# Reading a minibinder's interface, substitution by substitution

The binder covers a methionine-rich surface made of helices and an adjoining loop, with charged side chains among the oily ones. This surface belongs to a Chitinophaga protein annotated as a viral A-type inclusion protein, and the sequence may represent just one domain.

Target sequence: MYKNIFRMLPVAALIALAACQGGAPAGNTAAIADSLKVDSLSADVMNIHDEAMAKMMVIRRLKTRMAEISDSLGHDTKVSNPYIAAEFRLDSANRAMENWMQGYDMHLENKTTAEKKAYLESEKKKIEEVKTFMLETIDQAKKLLKEE

Starting minibinder, 91 residues: DDDDREMYILILKFALKRMRHYLKKLKKNGDPDDEEIKEMIRIFKRYFFFVKDAGDDDDDDDDDGDDFLDLLLEMAELFYELMVEIFKRRQ

Modelled complex:
């Protein structure tokens, strides 16, 4: 009759309680945790990129203003002209972001989860440094314009 | 300006890479993530209007507007595929 089926009910309840406690099988839990870490790192990299990328237009406008001021000062002052140096740093800051975007591997095909995590940790550090460089360069350019 | 045009193209190409990546993830995963959907919509809205500003190319004789048009058409296609995927999953 159904005797063996009814004996399985207590085991099913215990499994459900373990599932409610978040006790997924260890192999599946480790794989899920690794996948979530990769996704979290990817989101971090993109959020930092988006914040910094939004500054590229500001940097471009500041670069143009440095060039205009430099041109109005004439040739005799260009050797030590702080506006030429600012123009170069602004260009370098935007180029750092451009180079990062060109080199970033979005898909990470044929990579293990450990390789993906290591790559994304490295890229997160790189894009943080690019963002810092861009923001510092903007601040320095704005201070230079205020002194004028 | 040619340097500004190259910058815009790189930004749009990166945005397209992101949209393809999220769309691929959405198609592979059976459960839509509202934050991923919001992110793709935000990318589309930000960069679609970004190309509008890039239409202020310099006044040189040659216009490579086909590159921008090709990128715009690809963005619109990816956005349409996103809408199709969202509709399929809310059935």
């Amino acid at each position: 009759m159904y005797k063996n089926i009814f004996r399985m009910l207590p085991v099913a309840a215990l499994i459900a309680l373990a599932a409610c406690q978040g006790g997924a099988p260890a192999g599946n839990t480790a794989a899920i945790a690794d996948s979530l870490k990769v996704d979290s790192l990817s989101a971090d990299v993109m959020n930092i990129h988006d914040e910094a990328m939004a500054k590229m237009m500001v940097i471009r406008r500041l670069k143009t203003r440095m060039a205009e001021i430099s041109d109005s000062l004439g040739h005799d002052t260009k050797v030590s002209n702080p506006y030429i140096a600012a123009e170069f740093r602004l260009d370098s800051a935007n180029r750092a972001m451009e180079n990062w975007m060109q080199g970033y591997d979005m898909h990470l095909e044929n990579k293990t989860t450990a390789e993906k995590k290591a790559y994304l940790e490295s890229e997160k550090k790189k894009i943080e440094e690019v963002k810092t460089f861009m923001l510092e360069t903007i601040d320095q350019a704005k201070k230079l314009l205020k002194e004028e | 300006d040619d340097d500004d045009r190259e910058m815009y193209i790189l930004i749009l190409k990166f945005a397209l890479k992101r949209m393809r990546h999220y769309l691929k993830k959405l198609k592979k995963n059976g459960d839509p993530d509202d934050e991923e959907i919001k992110e793709m919509i935000r990318i589309f809205k930000r960069y679609f209007f970004f190309v509008k500003d890039a239409g202020d190319d310099d006044d040189d004789d040659d216009d490579d507007g086909d590159d921008f048009l090709d990128l715009l058409l690809e963005m619109a296609e990816l956005f349409y595929e996103l809408m199709v995927e969202i509709f399929k999953r809310r059935q």

All structures and binding outcomes here are computational estimates, and none has been measured. Each variant is built from the best design so far, initially the starting one, and compared with it. Substitutions are always in the binder.

## Met7Lys and Arg18Asp

In the binder's first helix, Met7 touches target Met56 and Glu98, while Arg18 lies against target Met46 and Met106 and forms a salt bridge with Asp50. What happens when one gains a charge and the other reverses its own?

Result: A large predicted loss, with no reliable placement of the binder. Aspartate may repel target Asp50, and lysine may suit the methionine surface poorly.

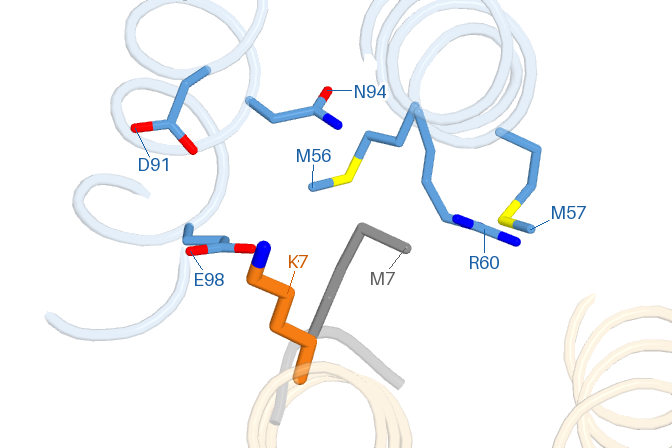
Met7Lys overlaid on the earlier pose near target Met56 and Glu98, with the old side chain gray, the new orange and target residues blue. In every panel, a dashed line is a polar contact in that particular model; the text counts only contacts that most of the models share.

## Asp4Glu and Lys17Trp

Binder Asp4 pairs with target Arg60. Binder Lys17 hydrogen-bonds to the target's Tyr104 backbone and touches Met106. How do a longer acid and a bulky ring fare?

Result: Computed binding goes down. Glu4 keeps the salt bridge, and Trp17 spreads along target residues 104 to 107, hydrogen-bonding to His107. The added contact may not repay the lost backbone bond.

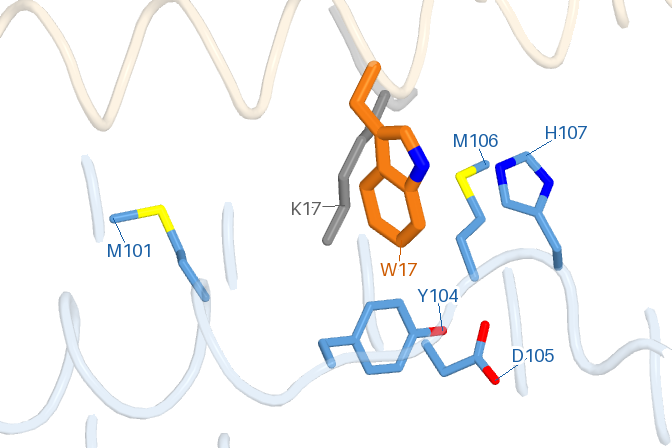
Lys17Trp beside target Tyr104, Asp105, Met106 and His107.

## Phe14Trp and Arg42Ala

Binder Phe14 nestles among target Met46, His49, Trp100, Met101, Tyr104 and Met106. Arg42, in the binder's second helix, pairs with target Asp50. What follows from enlarging one and trimming the other?

Result: A predicted loss. Trp14 also reaches target Met53, but the binder shifts and Ala42 forms no salt bridge. Crowding or the missing charge could be responsible.

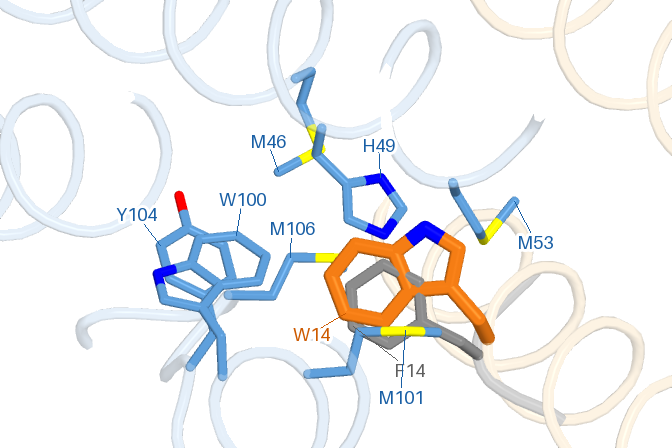
Phe14Trp among target Met46, His49, Met53 and Trp100, with the old binder overlaid on the new pose.

## Met7Phe and Tyr8Phe

Binder Met7 meets target Met56 and Glu98, and binder Tyr8 rests against target Met57. What do phenylalanines do here?

Result: Computed binding is essentially unchanged, and the substitutions are not kept. Phe7 touches target Met56, Met57 and Arg60, while Phe8 stays against Met57. This patch seems to accept different hydrophobic shapes.

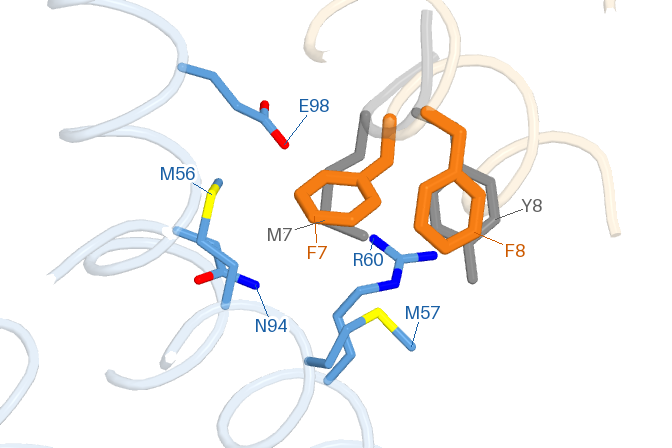
Met7Phe and Tyr8Phe near target Met56, Met57 and Arg60.

## Lys17Phe and Arg18Phe

Binder Lys17 bonds to the target's Tyr104 backbone and binder Arg18 to its Asp50, and both touch target Met106. How do rings compare with these basic side chains?

Result: Computed binding falls sharply, and the complex has no dependable arrangement. Phenylalanine suits methionine, but its side chain can replace neither polar link, which probably matters more.

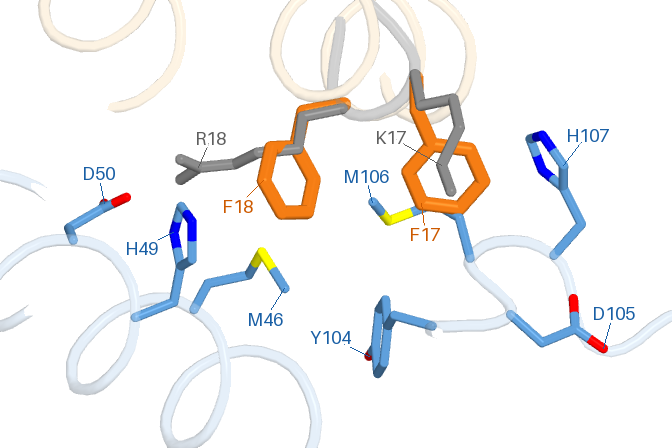
Lys17Phe and Arg18Phe overlaid on the earlier pose near target Asp50, Tyr104 and Met106.

## Phe14Tyr and Lys17Ile

Binder Phe14 occupies the pocket around target Trp100, and binder Lys17 bonds to the target's loop. What if the ring gains a hydroxyl and the amine goes?

Result: The predicted loss is large, leaving the binder's position uncertain. A hydroxyl may be costly to bury, and isoleucine cannot supply lysine's hydrogen bond.

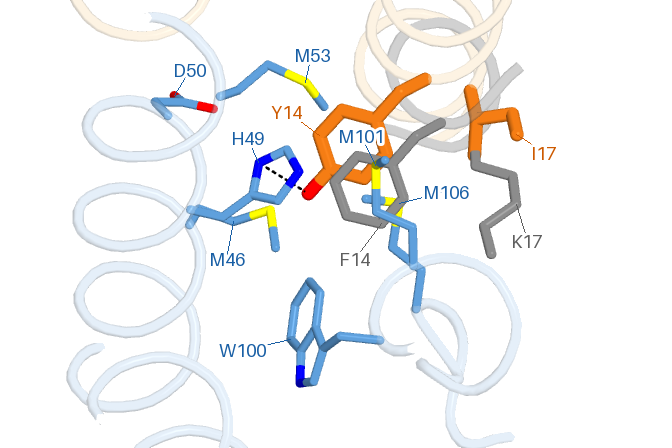
Phe14Tyr and Lys17Ile near target Met46, His49, Trp100 and Met106.

## Asp34Ala

Asp34 sits in a binder loop and makes no lasting contact with the target. What does removing its charge do?

Result: A predicted gain, making this the best design so far. Ala34 also stays clear of the target, but the binder shifts, losing the contacts from its Met7 to target Glu98 and its Phe50 to target Met57. The contacts do not explain the gain.

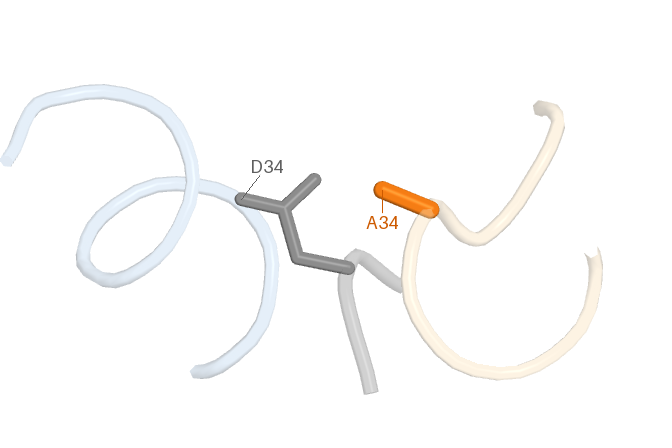
Asp34Ala, with no target residue close enough to show.

## Leu10Val and Glu77Asp

Binder Leu10 touches target Glu98 and Gln102, while Glu77, in the binder's third helix, has no steady partner on the target. What comes of shortening both?

Result: Computed binding goes up, and both substitutions are carried forward. The binder resettles, with Val10 adding target Met101 to its contacts and Asp77 still off the interface. Valine may allow a closer fit, though the credit cannot be assigned to either change.

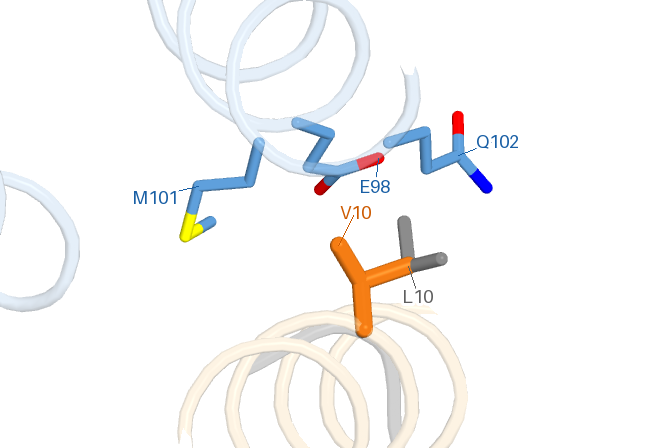
Leu10Val beside target Glu98, Met101 and Gln102.

## Asp3Tyr and Phe14Thr

Binder Asp3 now forms a salt bridge with target Lys63, and binder Phe14 remains in its pocket. How does the design respond to a ring at position 3 and a small polar residue at 14?

Result: A steep predicted loss, without a trustworthy docking arrangement. Threonine probably leaves the pocket underfilled, and tyrosine gives up the charge pairing.

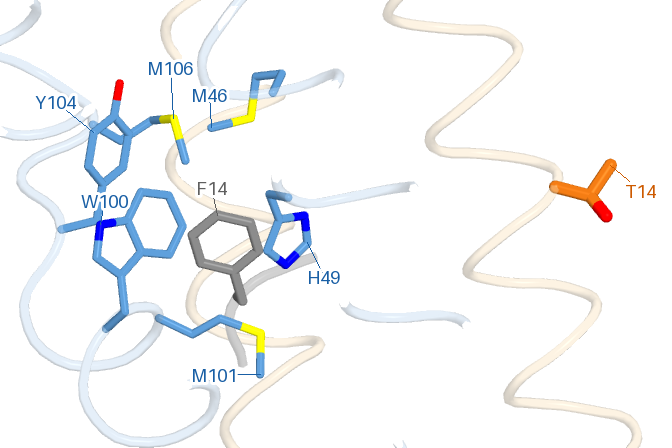
Phe14Thr overlaid on the earlier pose among target Met46, His49, Trp100 and Met101.

## Phe14Met

Binder Phe14 touches both methionines and aromatic rings on the target. Can a flexible hydrophobic chain do the same job?

Result: Computed binding drops steeply, and no clear binding position emerges. This lone substitution suggests that the pocket needs the ring's flat, rigid bulk as well as its hydrophobicity.

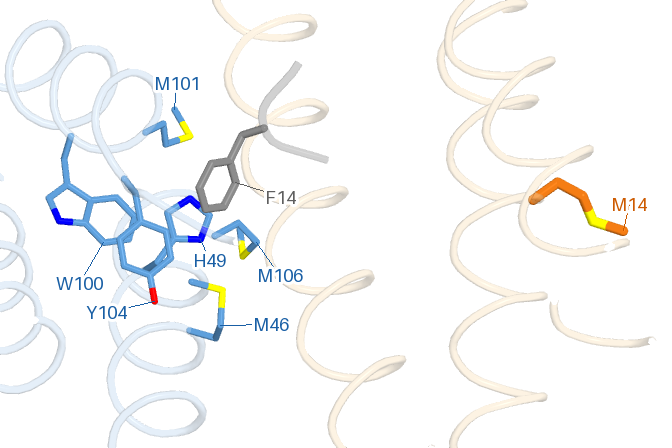
Phe14Met overlaid on the earlier pose near target His49, Trp100 and Tyr104.

## Arg18Tyr and His21Leu

Binder Arg18 touches target Met46 and Met106 and pairs with Asp50, while binder His21 leans on target Met106. What does a more hydrophobic pair bring?

Result: A predicted loss. Tyr18 keeps the methionine contacts and Leu21 adds target His107, but position 18 loses its salt bridge, a likely cost. Binder Asp3 also comes near the like-charged target Asp91.

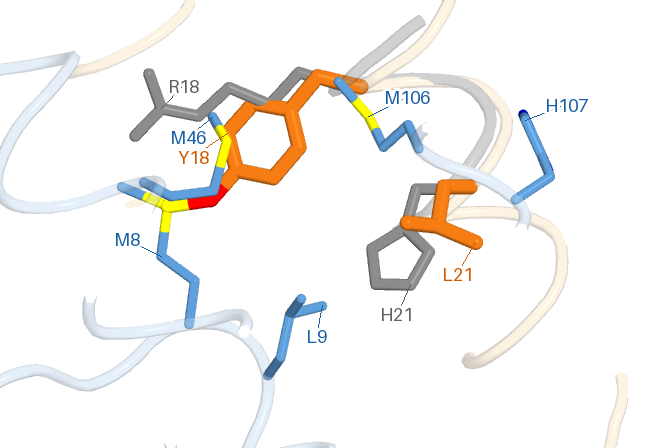
Arg18Tyr and His21Leu near target Met46, Met106 and His107, with the old binder overlaid on the new pose.

## Phe14Leu and Lys17Tyr

Beside the pocket holding binder Phe14, binder Lys17 now bonds to the backbone of both target Met101 and Tyr104. What if the aromatic ring sits at 17 instead?

Result: Computed binding goes far down, and the binder cannot be placed with confidence. Leucine may fill the pocket poorly, while tyrosine is unlikely to reproduce the amine's bonds.

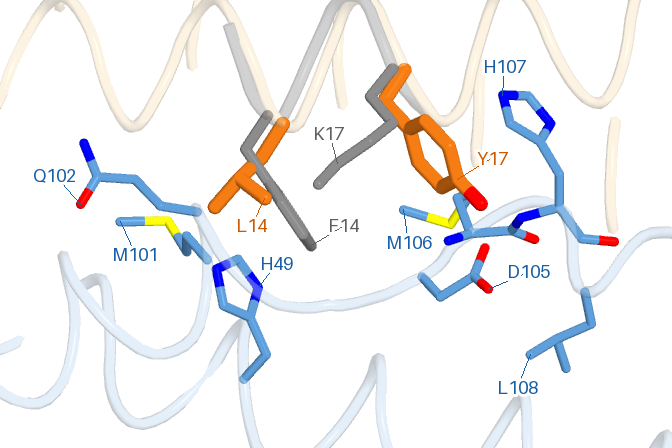
Phe14Leu and Lys17Tyr overlaid on the earlier pose near target His49, Met101 and Met106.

## Tyr47Arg

Tyr47, in the binder's second helix, rests against target Met53. How does a long, charged side chain compare?

Result: Computed binding goes down. Arg47 finds no steady target partner and the binder shifts, suggesting that the ring against Met53 helps seat it.

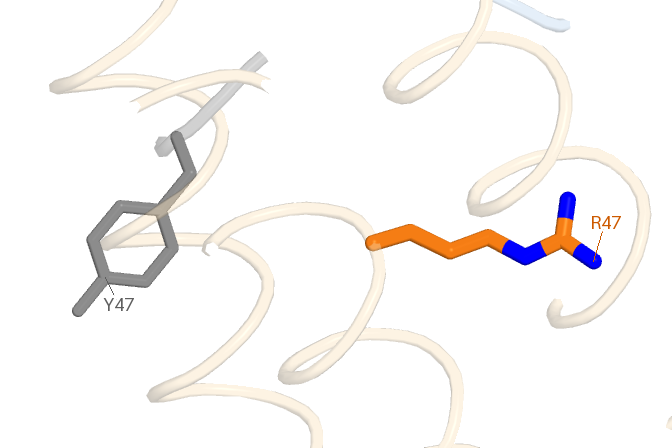
Tyr47Arg, with the old binder overlaid on the new pose and no target residue close enough to show.

## Phe14Asp

The pocket around binder Phe14 is lined by target methionines, Trp100, Tyr104 and His49. What does an acid do there?

Result: A large predicted loss, with no reliable model of the complex. Aspartate would leave space empty and bury a charge that prefers water.

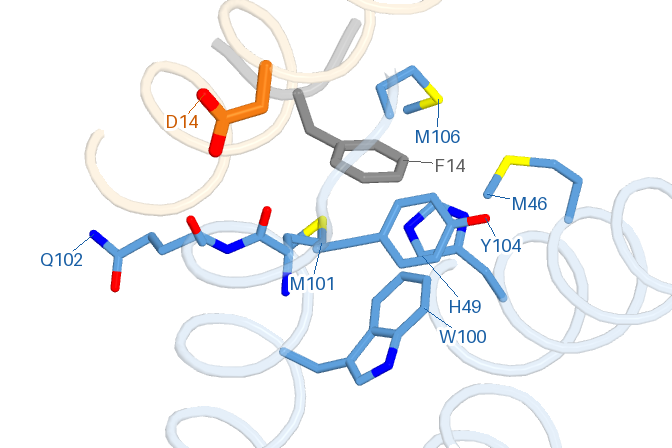
Phe14Asp overlaid on the earlier pose near target Met46, His49 and Trp100.

## Val10Leu and Lys17Arg

Binder Val10 touches target Glu98, Met101 and Gln102, and binder Lys17 bonds to the target's backbone. What follows when both grow but keep their chemical character?

Result: The variant shows a predicted loss. Arg17 keeps the backbone bonds, but the binder shifts, and neither its Leu10 nor its Ile11 touches target Met101. This fits a preference for valine at 10, although arginine may contribute.

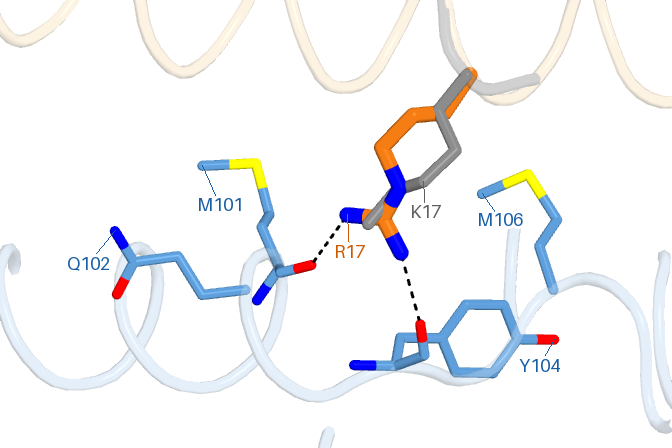
Lys17Arg near target Met101, Tyr104 and Met106, with the old binder overlaid on the new pose.

## Val10Thr and Phe14Tyr

Binder Val10 and Phe14 both touch target Met101. What happens when each is replaced by a similar shape bearing a hydroxyl?

Result: Computed binding falls a long way. Thr10 hydrogen-bonds to target Gln102 but leaves Met101, and Tyr14 loses target Met46, Tyr104 and Met106. The new bond apparently cannot offset the lost hydrophobic contact.

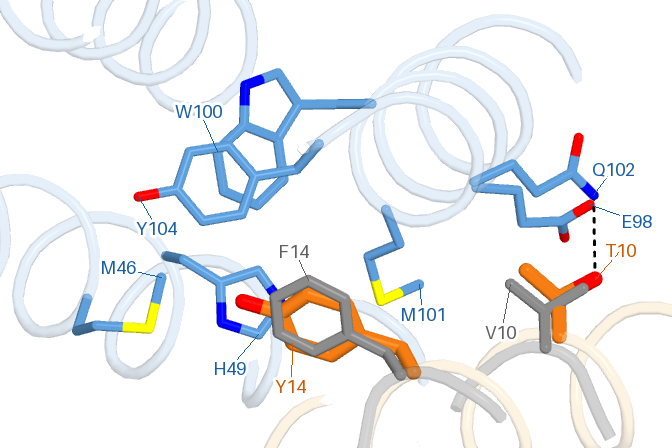
Val10Thr and Phe14Tyr near target His49, Trp100, Met101 and Gln102.

## Lys17Glu and Arg18Phe

Binder Lys17 bonds to the target's backbone, and binder Arg18 pairs with target Asp50. How do an acid and a ring serve in their places?

Result: The predicted loss is large. Glu17 hydrogen-bonds to target His107 instead, since a carboxylate cannot donate to backbone carbonyls. Phe18 keeps target Met46 and Met106 without the salt bridge. Both missing links probably contribute.

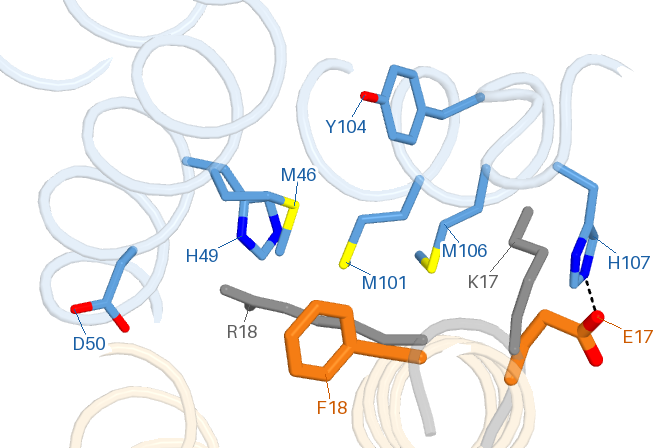
Lys17Glu and Arg18Phe near target Met46, Asp50, Met106 and His107.

## Asp4Arg and Phe14Leu

Binder Asp4 pairs with target Arg60, and binder Phe14 sits against target Trp100. What comes of a reversed charge and a branched hydrophobic residue?

Result: Computed binding drops sharply, with no convincing placement. Arg4 would face another positive charge, and leucine lacks the ring, so either could be the cause.

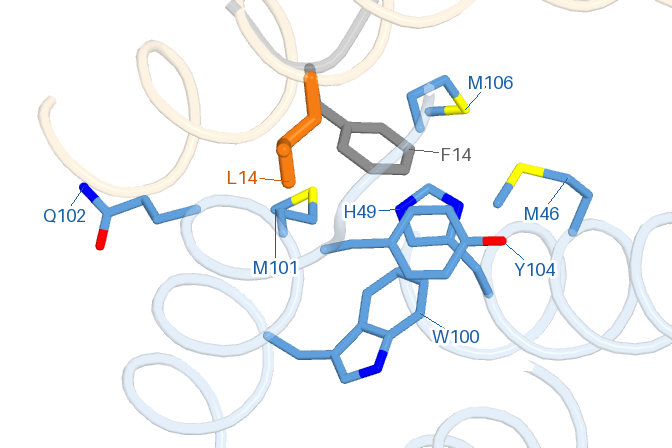
Phe14Leu overlaid on the earlier pose near target His49, Trp100 and Met101.

## Tyr80Glu and Ile86Val

Neither Tyr80 nor Ile86, both in the binder's third helix, steadily touches the target. What do an added acid and a smaller hydrophobic residue do?

Result: A predicted gain, and both substitutions are kept. Neither new residue engages the target, and binder Ile11 loses its contact with target Met101. The contacts offer no explanation, though an effect on the binder's own fold is possible.

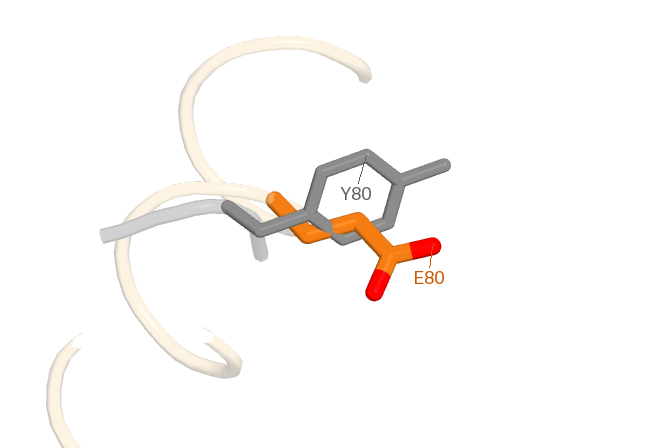
Tyr80Glu, with no target residue close enough to show.

## What this target wants from a binder

The best design overall carries Leu10Val, Asp34Ala, Glu77Asp, Tyr80Glu and Ile86Val. It shows a large predicted gain over the start, and its interface is modelled with confidence.

Final sequence: DDDDREMYIVILKFALKRMRHYLKKLKKNGDPDAEEIKEMIRIFKRYFFFVKDAGDDDDDDDDDGDDFLDLLLEMADLFEELMVEVFKRRQ

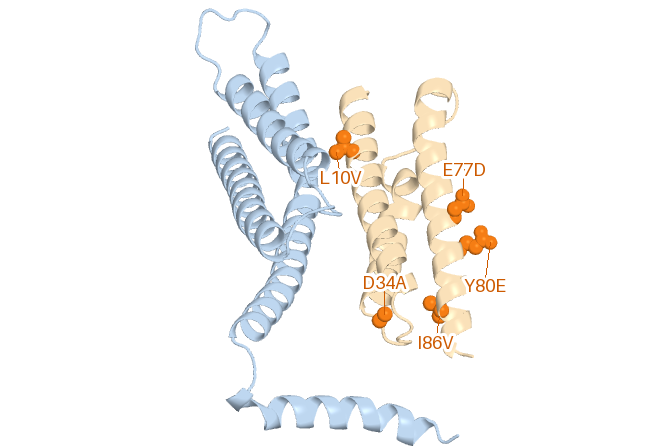
The final complex, with the target pale blue, the binder pale orange and side chains that differ from the start as orange spheres.

The predictions favor a binder whose first helix carries most of the interface, with phenylalanine at 14 in the pocket around target Trp100. Every variant replacing it shows a predicted loss, though only methionine and aspartate were tried alone. They also favor lysine at 17 for the target's Met101 and Tyr104 backbone, arginine at 18 for target Asp50, and acids at 3 and 4 for target Lys63 and Arg60. These preferences rest on paired substitutions.

Elsewhere, the models favor hydrophobic side chains at binder positions 7, 8, 11 and 47 against target Met53, Met56 and Met57, and probably a compact valine at 10 against target Met101. They argue against charge at 14 or 47, reversing a salt-bridging charge, and trading polar links for bulk. Positions away from the interface also deserve testing, since most of the retained substitutions lie there.